The binder covered a surface of the target where a short helix runs into a histidine-bearing loop, with a tyrosine-rich helical turn on one side and a charged strand near the C-terminus on the other. The target was a DUF2835 domain-containing protein from Thiohalophilus sp., and the binder was an antibody Fv. All structures and outcomes here came from calculation, and no affinity was measured.

Target sequence: MQQITFSLDLSGGQCEKYYAGRVRYVQVQSDDGRQVRFPARALLPYIGHDGVYGRFVLQLDAGNRLIALERLC

Starting heavy and light chains: VH: QVQLVQSGAEVKKPGSSVKVSCKASGYTLTSLYFNWVRQAPGQGLEWIGQISGSDGKTNYNAKFQGRVTITVDKSTTTAYMELSSLRSEDTAVYFCAGETSGSDTGAMFYWGQGTTVTVSS VL: DIQMTQSPSSLSASVGDRVTITCKASQDISNYLAWYQQKPGKAPKFLIYYAKYPAWGVPDRFSGSGSGTDFTLTISSLQPEDFATYFCQQIYSTPWTFGQGTKLEIK

Predicted starting complex, target first:
Amino acid sequence: MQQITFSLDLSGGQCEKYYAGRVRYVQVQSDDGRQVRFPARALLPYIGHDGVYGRFVLQLDAGNRLIALERLC
Amino acid sequence: QVQLVQSGAEVKKPGSSVKVSCKASGYTLTSLYFNWVRQAPGQGLEWIGQISGSDGKTNYNAKFQGRVTITVDKSTTTAYMELSSLRSEDTAVYFCAGETSGSDTGAMFYWGQGTTVTVSS
Amino acid sequence: DIQMTQSPSSLSASVGDRVTITCKASQDISNYLAWYQQKPGKAPKFLIYYAKYPAWGVPDRFSGSGSGTDFTLTISSLQPEDFATYFCQQIYSTPWTFGQGTKLEIK
Repeated sequence: MQQITFSLDLSGGQCEKYYAGRVRYVQVQSDDGRQVRFPARALLPYIGHDGVYGRFVLQLDAGNRLIALERLC
Repeated sequence: QVQLVQSGAEVKKPGSSVKVSCKASGYTLTSLYFNWVRQAPGQGLEWIGQISGSDGKTNYNAKFQGRVTITVDKSTTTAYMELSSLRSEDTAVYFCAGETSGSDTGAMFYWGQGTTVTVSS
Repeated sequence: DIQMTQSPSSLSASVGDRVTITCKASQDISNYLAWYQQKPGKAPKFLIYYAKYPAWGVPDRFSGSGSGTDFTLTISSLQPEDFATYFCQQIYSTPWTFGQGTKLEIK
């Protein structure tokens, strides 16, 4: 299991493209500098009416498949 | 992933109280709102109230104000709902449900398995 | 309080059918609406956020539409696992309120 940490700071307007399905993946820079992408629908539990903010972890299996996206803070 | 595990079924007499627990795993309390929702037999869903896992602030449905107390134990990441002065109409499955956006939007992405409470004489 | 009214209360359908369930809010709630699926003896499962955006893992046959006061859940080609009760919920303001549910049964 691999864990990759990063921050998000997206307004409600910036989130719309992801949950509208216009963009299928979110791309972020991890804390250790890697460019990482994950399915945009994984963000839905974390989108509030004002957007999505905070620190997150991607949990990946041995084959680099997404196990979970979880909020750290 | 957030998982919510509730305490077991309860059989209660009218006039008594019941306290249901909901233990969260996989998260800290800082981003989780606990909601309590009940479903009487053959009926729909009724929101009872909620508590912030971060600051303990509660909001109750006015229908239950005065009979319900919702609390959270931060050390065990467990929410509790206590309903007093039970009547037969309180017979229902009681669910806890979690929101993870960091605010109380109402969108309940994670659900416990439900706790059946039966009130009979 | 915002009242949510679903129709129909129940319907019978066959595998492969297209089904439509409606939900009406007592006031304008913009797109602040969620849909849930509930199978007997189970907790509800989150299905649709903001009226039309399916959650992770929700099959493509499920779609939502509407804004303001009138909302629709559509299942484009009904599968055996879709026989369940469906609820809408306004996510606009407390107290959180649900529609009374629509029971979808096999014909």

Numbering runs sequentially along each chain, without an antibody scheme. Binder residues are marked heavy or light, and all others belong to the target.

In the starting model, CDR-H3 lay along Leu44, Pro45 and Tyr46 of the helix and reached the loop at Gly48 and His49. CDR-H1 met the strand at Glu70 and Arg71. The light chain surrounded His49 with side chains from all three of its CDRs, while CDR-L2 also extended over Tyr19, Ala20, Pro39 and Arg41. This design served as the first lead.

## Variant 1: light 53 and 91

Light Tyr53 to Phe was combined with light Ile91 to Gln, and predicted affinity fell. In the lead, light Tyr53 of CDR-L2 rested against Tyr19 and Ala20, while light Ile91 of CDR-L3 packed against His49 and hydrogen-bonded to it through its backbone. The variant had no reliable pose, and this comparison could not separate the loss of a hydroxyl from the introduction of a polar amide.

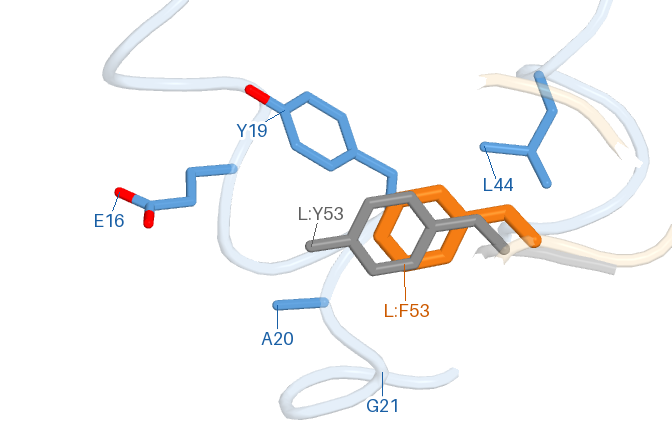
Light Tyr53 to Phe near Tyr19, Ala20 and Leu44, with the old side chain gray, the new one orange and target residues blue. Only one of the repeated predictions is pictured each time, with dashes for its possible hydrogen bonds; the text goes by what most predictions agree on, which may be fewer bonds.

## Variant 2: light 53 and 91

Light Tyr53 to Phe, this time with light Ile91 to Asn, was disfavored by the calculation. Asparagine is shorter than glutamine but likewise puts a polar group where a hydrocarbon had met His49. The placement was again uncertain, and either substitution could have been responsible.

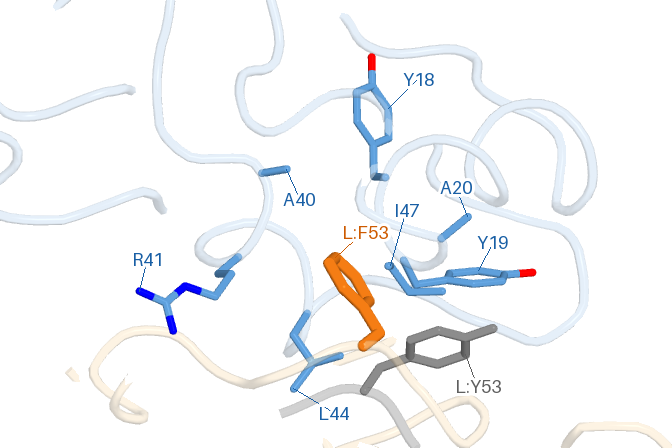
Light Tyr53 to Phe, shown with Tyr18, Tyr19, Arg41 and Leu44.

## Variant 3: heavy 27 and light 54

With heavy Tyr27 to Trp and light Pro54 to Tyr, predicted affinity fell sharply. Heavy Tyr27 in CDR-H1 had leaned on Glu70, and light Pro54 in CDR-L2 had only grazed Arg41 and Leu44. Both substitutions added bulk, and removing proline may also have loosened its loop, but no dependable pose emerged to test either idea.

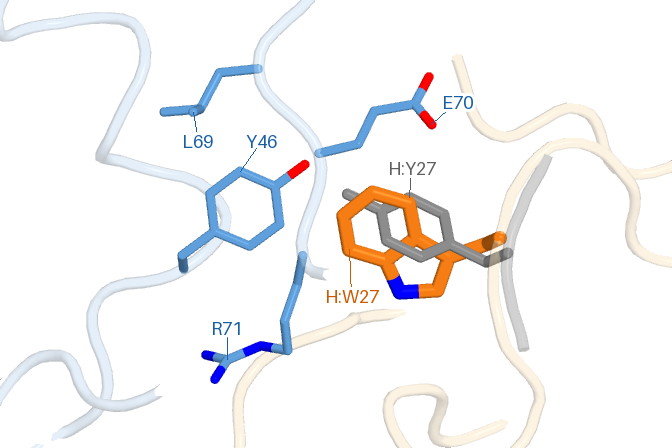
Heavy Tyr27 to Trp near Tyr46, Glu70 and Arg71, with the variant overlaid on the earlier pose.

## Variant 4: light 91

The calculation disfavored light Ile91 to Val. Valine keeps the branched, nonpolar character and can offer the same backbone hydrogen bond, but is one carbon smaller. Although the new contacts could not be established, the result suggested that isoleucine's full reach toward His49 mattered.

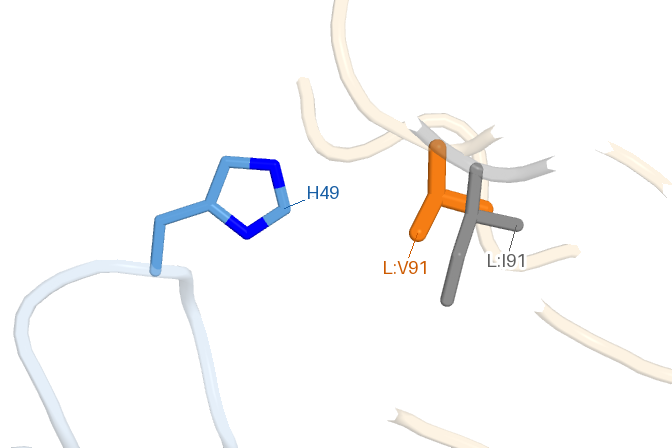
Light Ile91 to Val beside His49.

## Variant 5: light 32

Light Tyr32 to Trp brought a large fall in predicted affinity. This CDR-L1 tyrosine was another of the side chains packed around His49. The variant could not be placed with confidence, though a wider ring may have been hard to accommodate in that cluster.

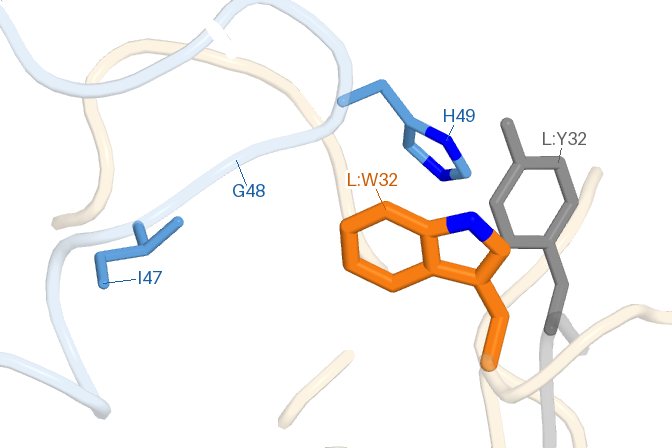
Light Tyr32 to Trp, with Ile47, Gly48 and His49.

## Variant 6: heavy 103 and 105

Heavy Ser103 to Tyr together with heavy Thr105 to Leu was strongly disfavored by the calculation. In CDR-H3, heavy Ser103 had brushed Gly48, and heavy Thr105 had sat against Gly48 and His49. Glycine lets a partner approach the backbone closely, so larger side chains may have held the loops apart. The pose was unresolved, and neither substitution was tested alone.

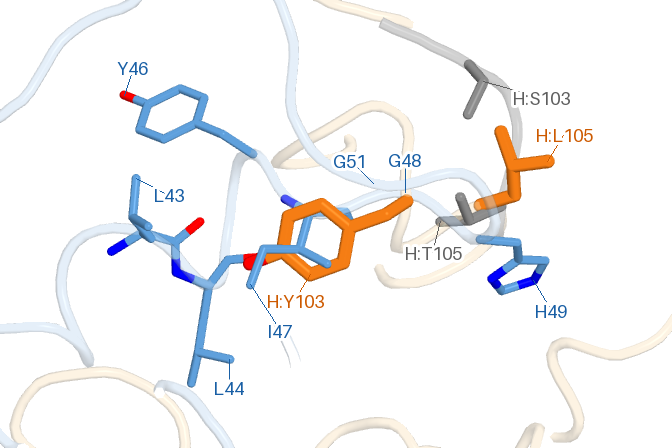
Heavy Ser103 to Tyr and Thr105 to Leu near Gly48 and His49, superimposed on the earlier pose.

## Variant 7: light 50

Predicted affinity dropped steeply with light Tyr50 to Lys. This CDR-L2 tyrosine had packed against Tyr19 and His49, hydrogen-bonded to the backbone of Gly48 and His49, and also bonded to the histidine side chain. No trustworthy pose was found for the lysine. A flexible, charged chain probably could not replace a ring that both filled space and positioned a hydroxyl.

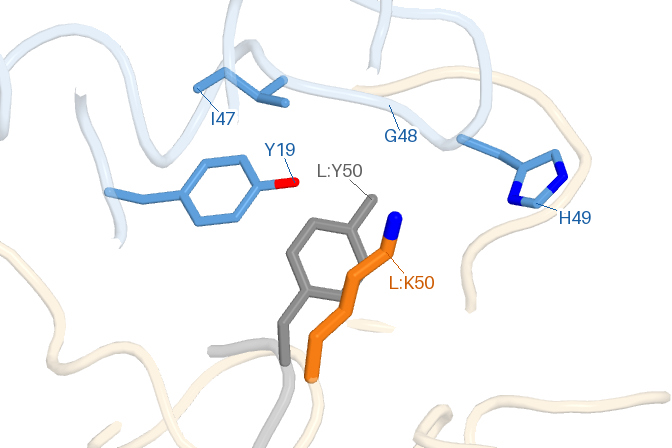
Light Tyr50 to Lys among Tyr19, Gly48 and His49.

## Variant 8: light 53

On its own, light Tyr53 to Phe left predicted affinity essentially unchanged. The ring kept Tyr19, gave up Ala20 and met Tyr18, Arg41 and Leu44, while light Trp56 gained contact with Ala42. The hydroxyl therefore seemed dispensable, which pointed to light position 91 as the likelier cause of the losses in variants 1 and 2. The starting design remained the current lead.

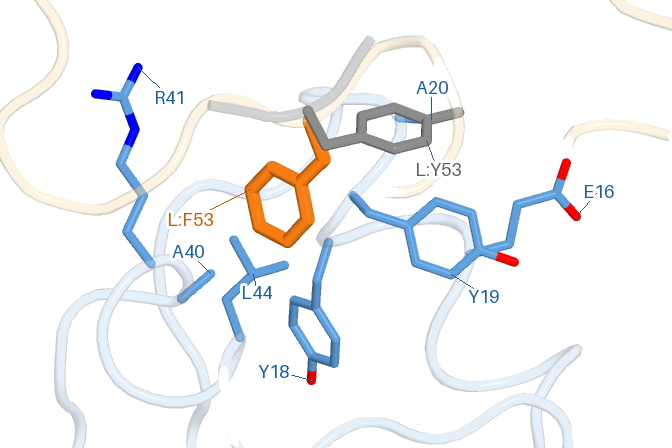
Light Tyr53 to Phe, drawn with Tyr18, Tyr19, Ala20, Arg41 and Leu44.

## Variant 9: heavy 109 and light 53

Pairing heavy Phe109 to Leu with light Tyr53 to Glu made predicted affinity fall a long way. Heavy Phe109 of CDR-H3 had covered Leu44 and Pro45, and leucine offers less surface there. Glutamate replaced the ring beside Tyr19 and Ala20 with a charge that is costly to bury. Either could have hurt, and the model gave no firm arrangement to examine.

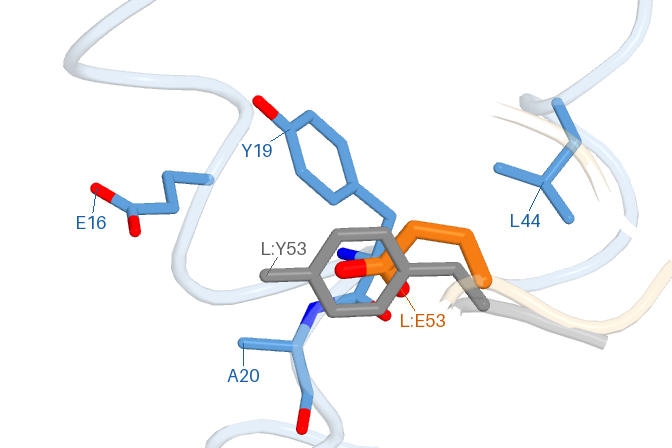
Light Tyr53 to Glu near Glu16, Tyr19, Ala20 and Leu44, with the variant laid over the earlier pose.

## Variant 10: light 32

Light Tyr32 to Asn was disfavored by the calculation, though less severely than tryptophan had been. The pose was uncertain, but a small amide would be expected to cover less of His49. With both a larger and a smaller residue faring worse, tyrosine appeared well sized for this position.

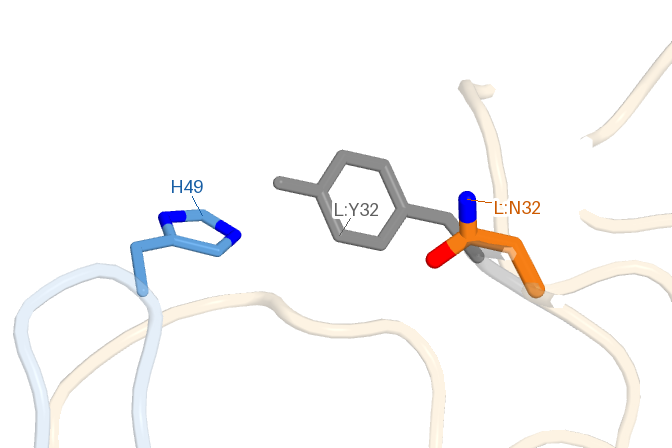
Light Tyr32 to Asn next to His49.

## Variant 11: heavy 100 and light 49

The calculation heavily disfavored heavy Thr100 to Trp combined with light Tyr49 to Phe. Heavy Thr100 in CDR-H3 had hydrogen-bonded to the Pro45 backbone, packed against Tyr46 and bonded to Arg71 through its own backbone. Light Tyr49, a framework residue, had lain against Leu44 and Ile47 and hydrogen-bonded to the Ile47 backbone. Each substitution removed a hydroxyl that engaged the target's main chain, and tryptophan added considerable bulk. Their shares were unknown, and no settled pose resulted.

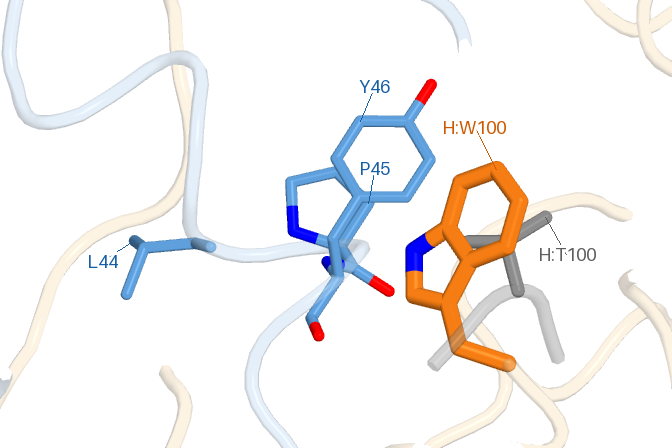
Heavy Thr100 to Trp by Leu44, Pro45 and Tyr46, with the variant placed on the earlier pose.

## Variant 12: light 31

Predicted affinity rose with light Asn31 to His. The asparagine in CDR-L1 had made no lasting contact, whereas the histidine just reached Tyr19. An imidazole can both pack against an aromatic ring and form hydrogen bonds, but so faint a contact explained the gain only partly. This variant became the current lead.

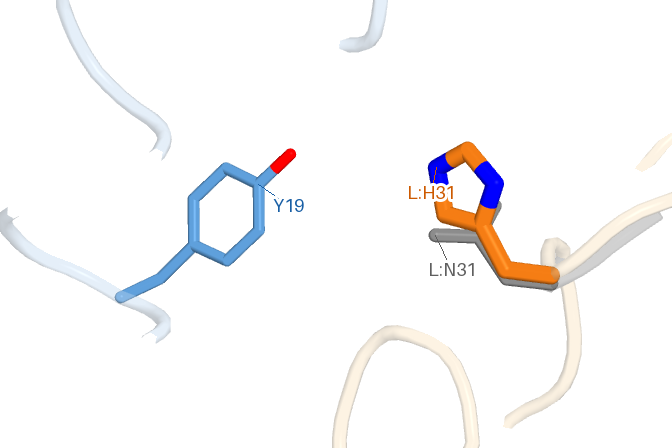
Light Asn31 to His near Tyr19.

## Variant 13: light 53

Light Tyr53 to Trp, added to the new lead, was favored by the calculation. Where tyrosine had rested on Tyr19 and Ala20, the indole lay among Tyr18, Tyr19, Ala40, Arg41, Leu44 and Ile47. Light His31 now packed against Tyr19 and hydrogen-bonded to it, although heavy Gln1 lost its backbone bond to Glu70 and heavy Tyr110 eased away from Pro45.

Phenylalanine had entered the same area without benefit, so the larger ring probably helped by filling the space between the helices more completely, out to Ala40 and Ile47. The substitution was carried forward with light His31.

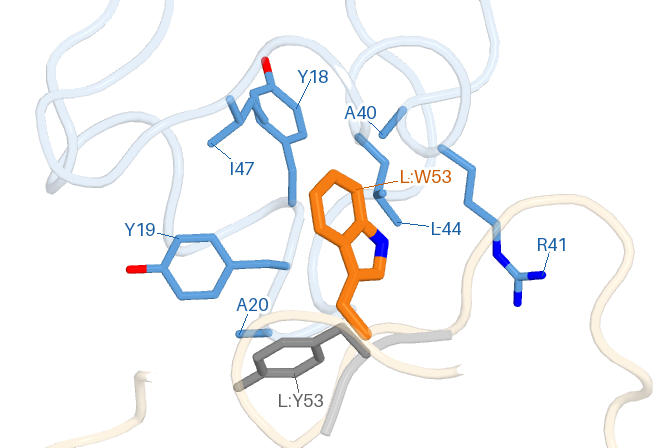
Light Tyr53 to Trp amid Tyr18, Tyr19, Ala40, Arg41, Leu44 and Ile47.

## Variant 14: heavy 102 and 104

Heavy Gly102 to Asn and heavy Asp104 to Gly together raised predicted affinity. Heavy Gly102 in CDR-H3 had only skimmed Arg71, but the asparagine packed against the target's Tyr53 and hydrogen-bonded to its backbone. Heavy position 104 made no persistent contact before or after, and heavy Ser101 lost its packing with Tyr46 and its backbone bond to Arg71.

An amide suits an exposed strand backbone, while the new glycine may have helped the loop bend or removed an unhelpful charge. Neither could be credited alone, and both passed into the current lead.

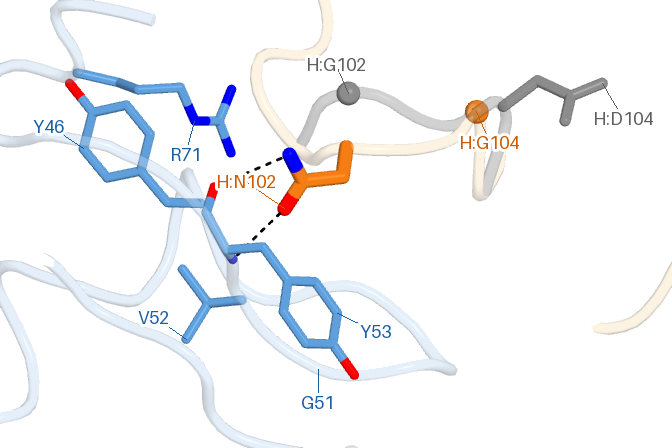
Heavy Gly102 to Asn and Asp104 to Gly, with the target's Tyr46, Val52, Tyr53 and Arg71.

## Variant 15: heavy 110

Heavy Tyr110 to Leu lowered predicted affinity. The CDR-H3 tyrosine had by now only a glancing contact with Pro45, and leucine had no stable one. Heavy Thr100 gained packing with Pro45 and heavy Ser101 regained it with Tyr46, so the contacts did not account well for the fall. The ring may have supported the shape of the loop.

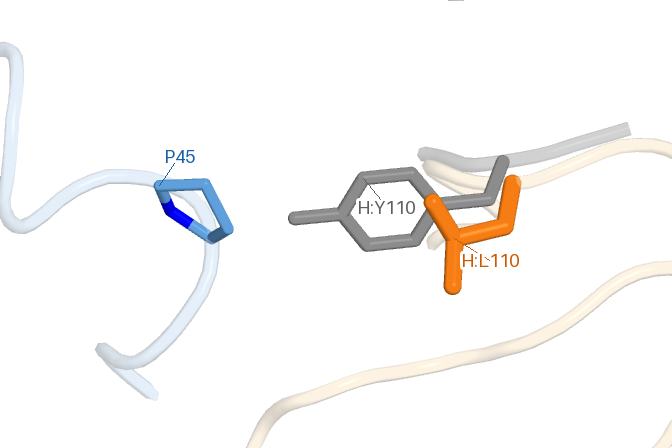
Heavy Tyr110 to Leu near Pro45.

## Variant 16: light 32

Light Tyr32 to Trp, now made on the current lead, was strongly disfavored by the calculation. This time a pose was available, in which the indole touched Gly48 as well as His49. Heavy Thr28 gained packing with Tyr46, and hydrogen bonds formed from heavy Ser31 to Arg71 and from light Tyr50 to Glu16. However, light His31 and light Tyr50 both lost their hold on Tyr19. The extra bulk may have shifted its neighbors, though the lost histidine contact could not explain variant 5, which lacked that residue.

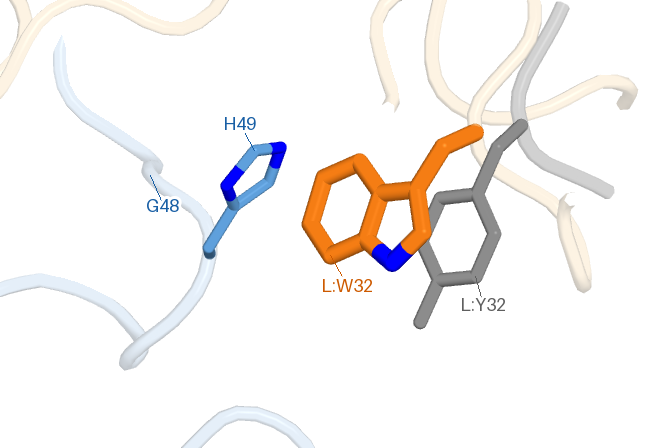
Light Tyr32 to Trp against Gly48 and His49.

## Variant 17: heavy 27

Heavy Tyr27 to Lys made no appreciable difference to predicted affinity. The tyrosine had packed against Val57 and Glu70, while lysine made only fleeting contact with Glu70 and formed no salt bridge despite the opposite charges. This packing apparently contributed little, and the current lead was kept.

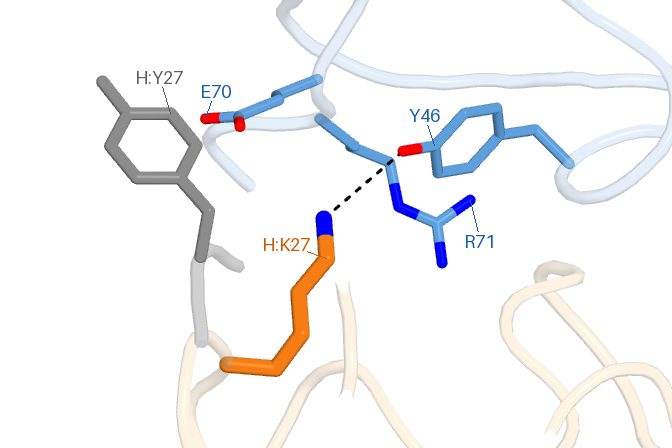
Heavy Tyr27 to Lys near Tyr46, Glu70 and Arg71, with the earlier binder overlaid on the new pose.

## The resulting design

The best design was variant 14, which carried light Asn31 to His, light Tyr53 to Trp, heavy Gly102 to Asn and heavy Asp104 to Gly. Its predicted affinity was far above that of the starting design, and its interface was modelled with confidence.

Final heavy and light chains: VH: QVQLVQSGAEVKKPGSSVKVSCKASGYTLTSLYFNWVRQAPGQGLEWIGQISGSDGKTNYNAKFQGRVTITVDKSTTTAYMELSSLRSEDTAVYFCAGETSNSGTGAMFYWGQGTTVTVSS VL: DIQMTQSPSSLSASVGDRVTITCKASQDISHYLAWYQQKPGKAPKFLIYYAKWPAWGVPDRFSGSGSGTDFTLTISSLQPEDFATYFCQQIYSTPWTFGQGTKLEIK

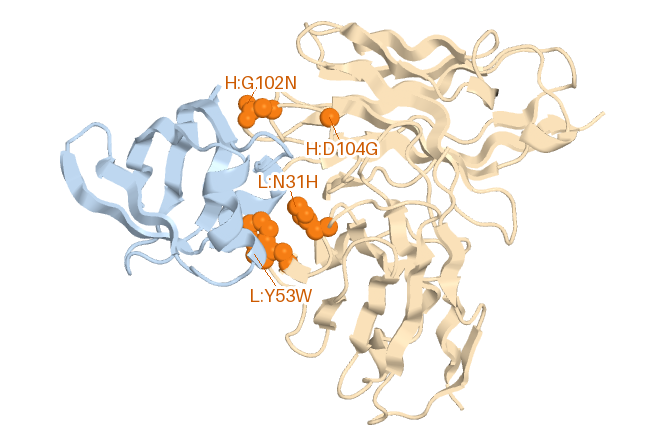
The whole final complex, with the target pale blue, the binder pale orange and side chains that differ from the start as orange spheres.

## What the target wants

The predictions favored preserving the close fit around Gly48 and His49. That meant tyrosine at light 50 for packing and hydrogen bonds, tyrosine at light 32 for a ring of suitable size, and isoleucine at light 91 for nonpolar reach. Resizing the latter two or putting lysine at light 50 was disfavored.

Along Leu44 to Ile47, the favored designs kept heavy Thr100 and light Tyr49 bonded to the target's backbone, heavy Phe109 over Leu44 and Pro45, and small residues at heavy 103 and 105. These were altered only in pairs, so their individual importance remained uncertain. Heavy 110 preferred tyrosine to leucine despite little direct contact, while heavy 27 tolerated lysine.

The predicted gains lay beside this core: tryptophan at light 53 between Tyr19 and Leu44, histidine at light 31 facing Tyr19, and heavy Asn102 with heavy Gly104 near the target's Tyr53. The calculations favored filling that neighboring space and pairing with exposed backbone, while avoiding added bulk against the His49 loop.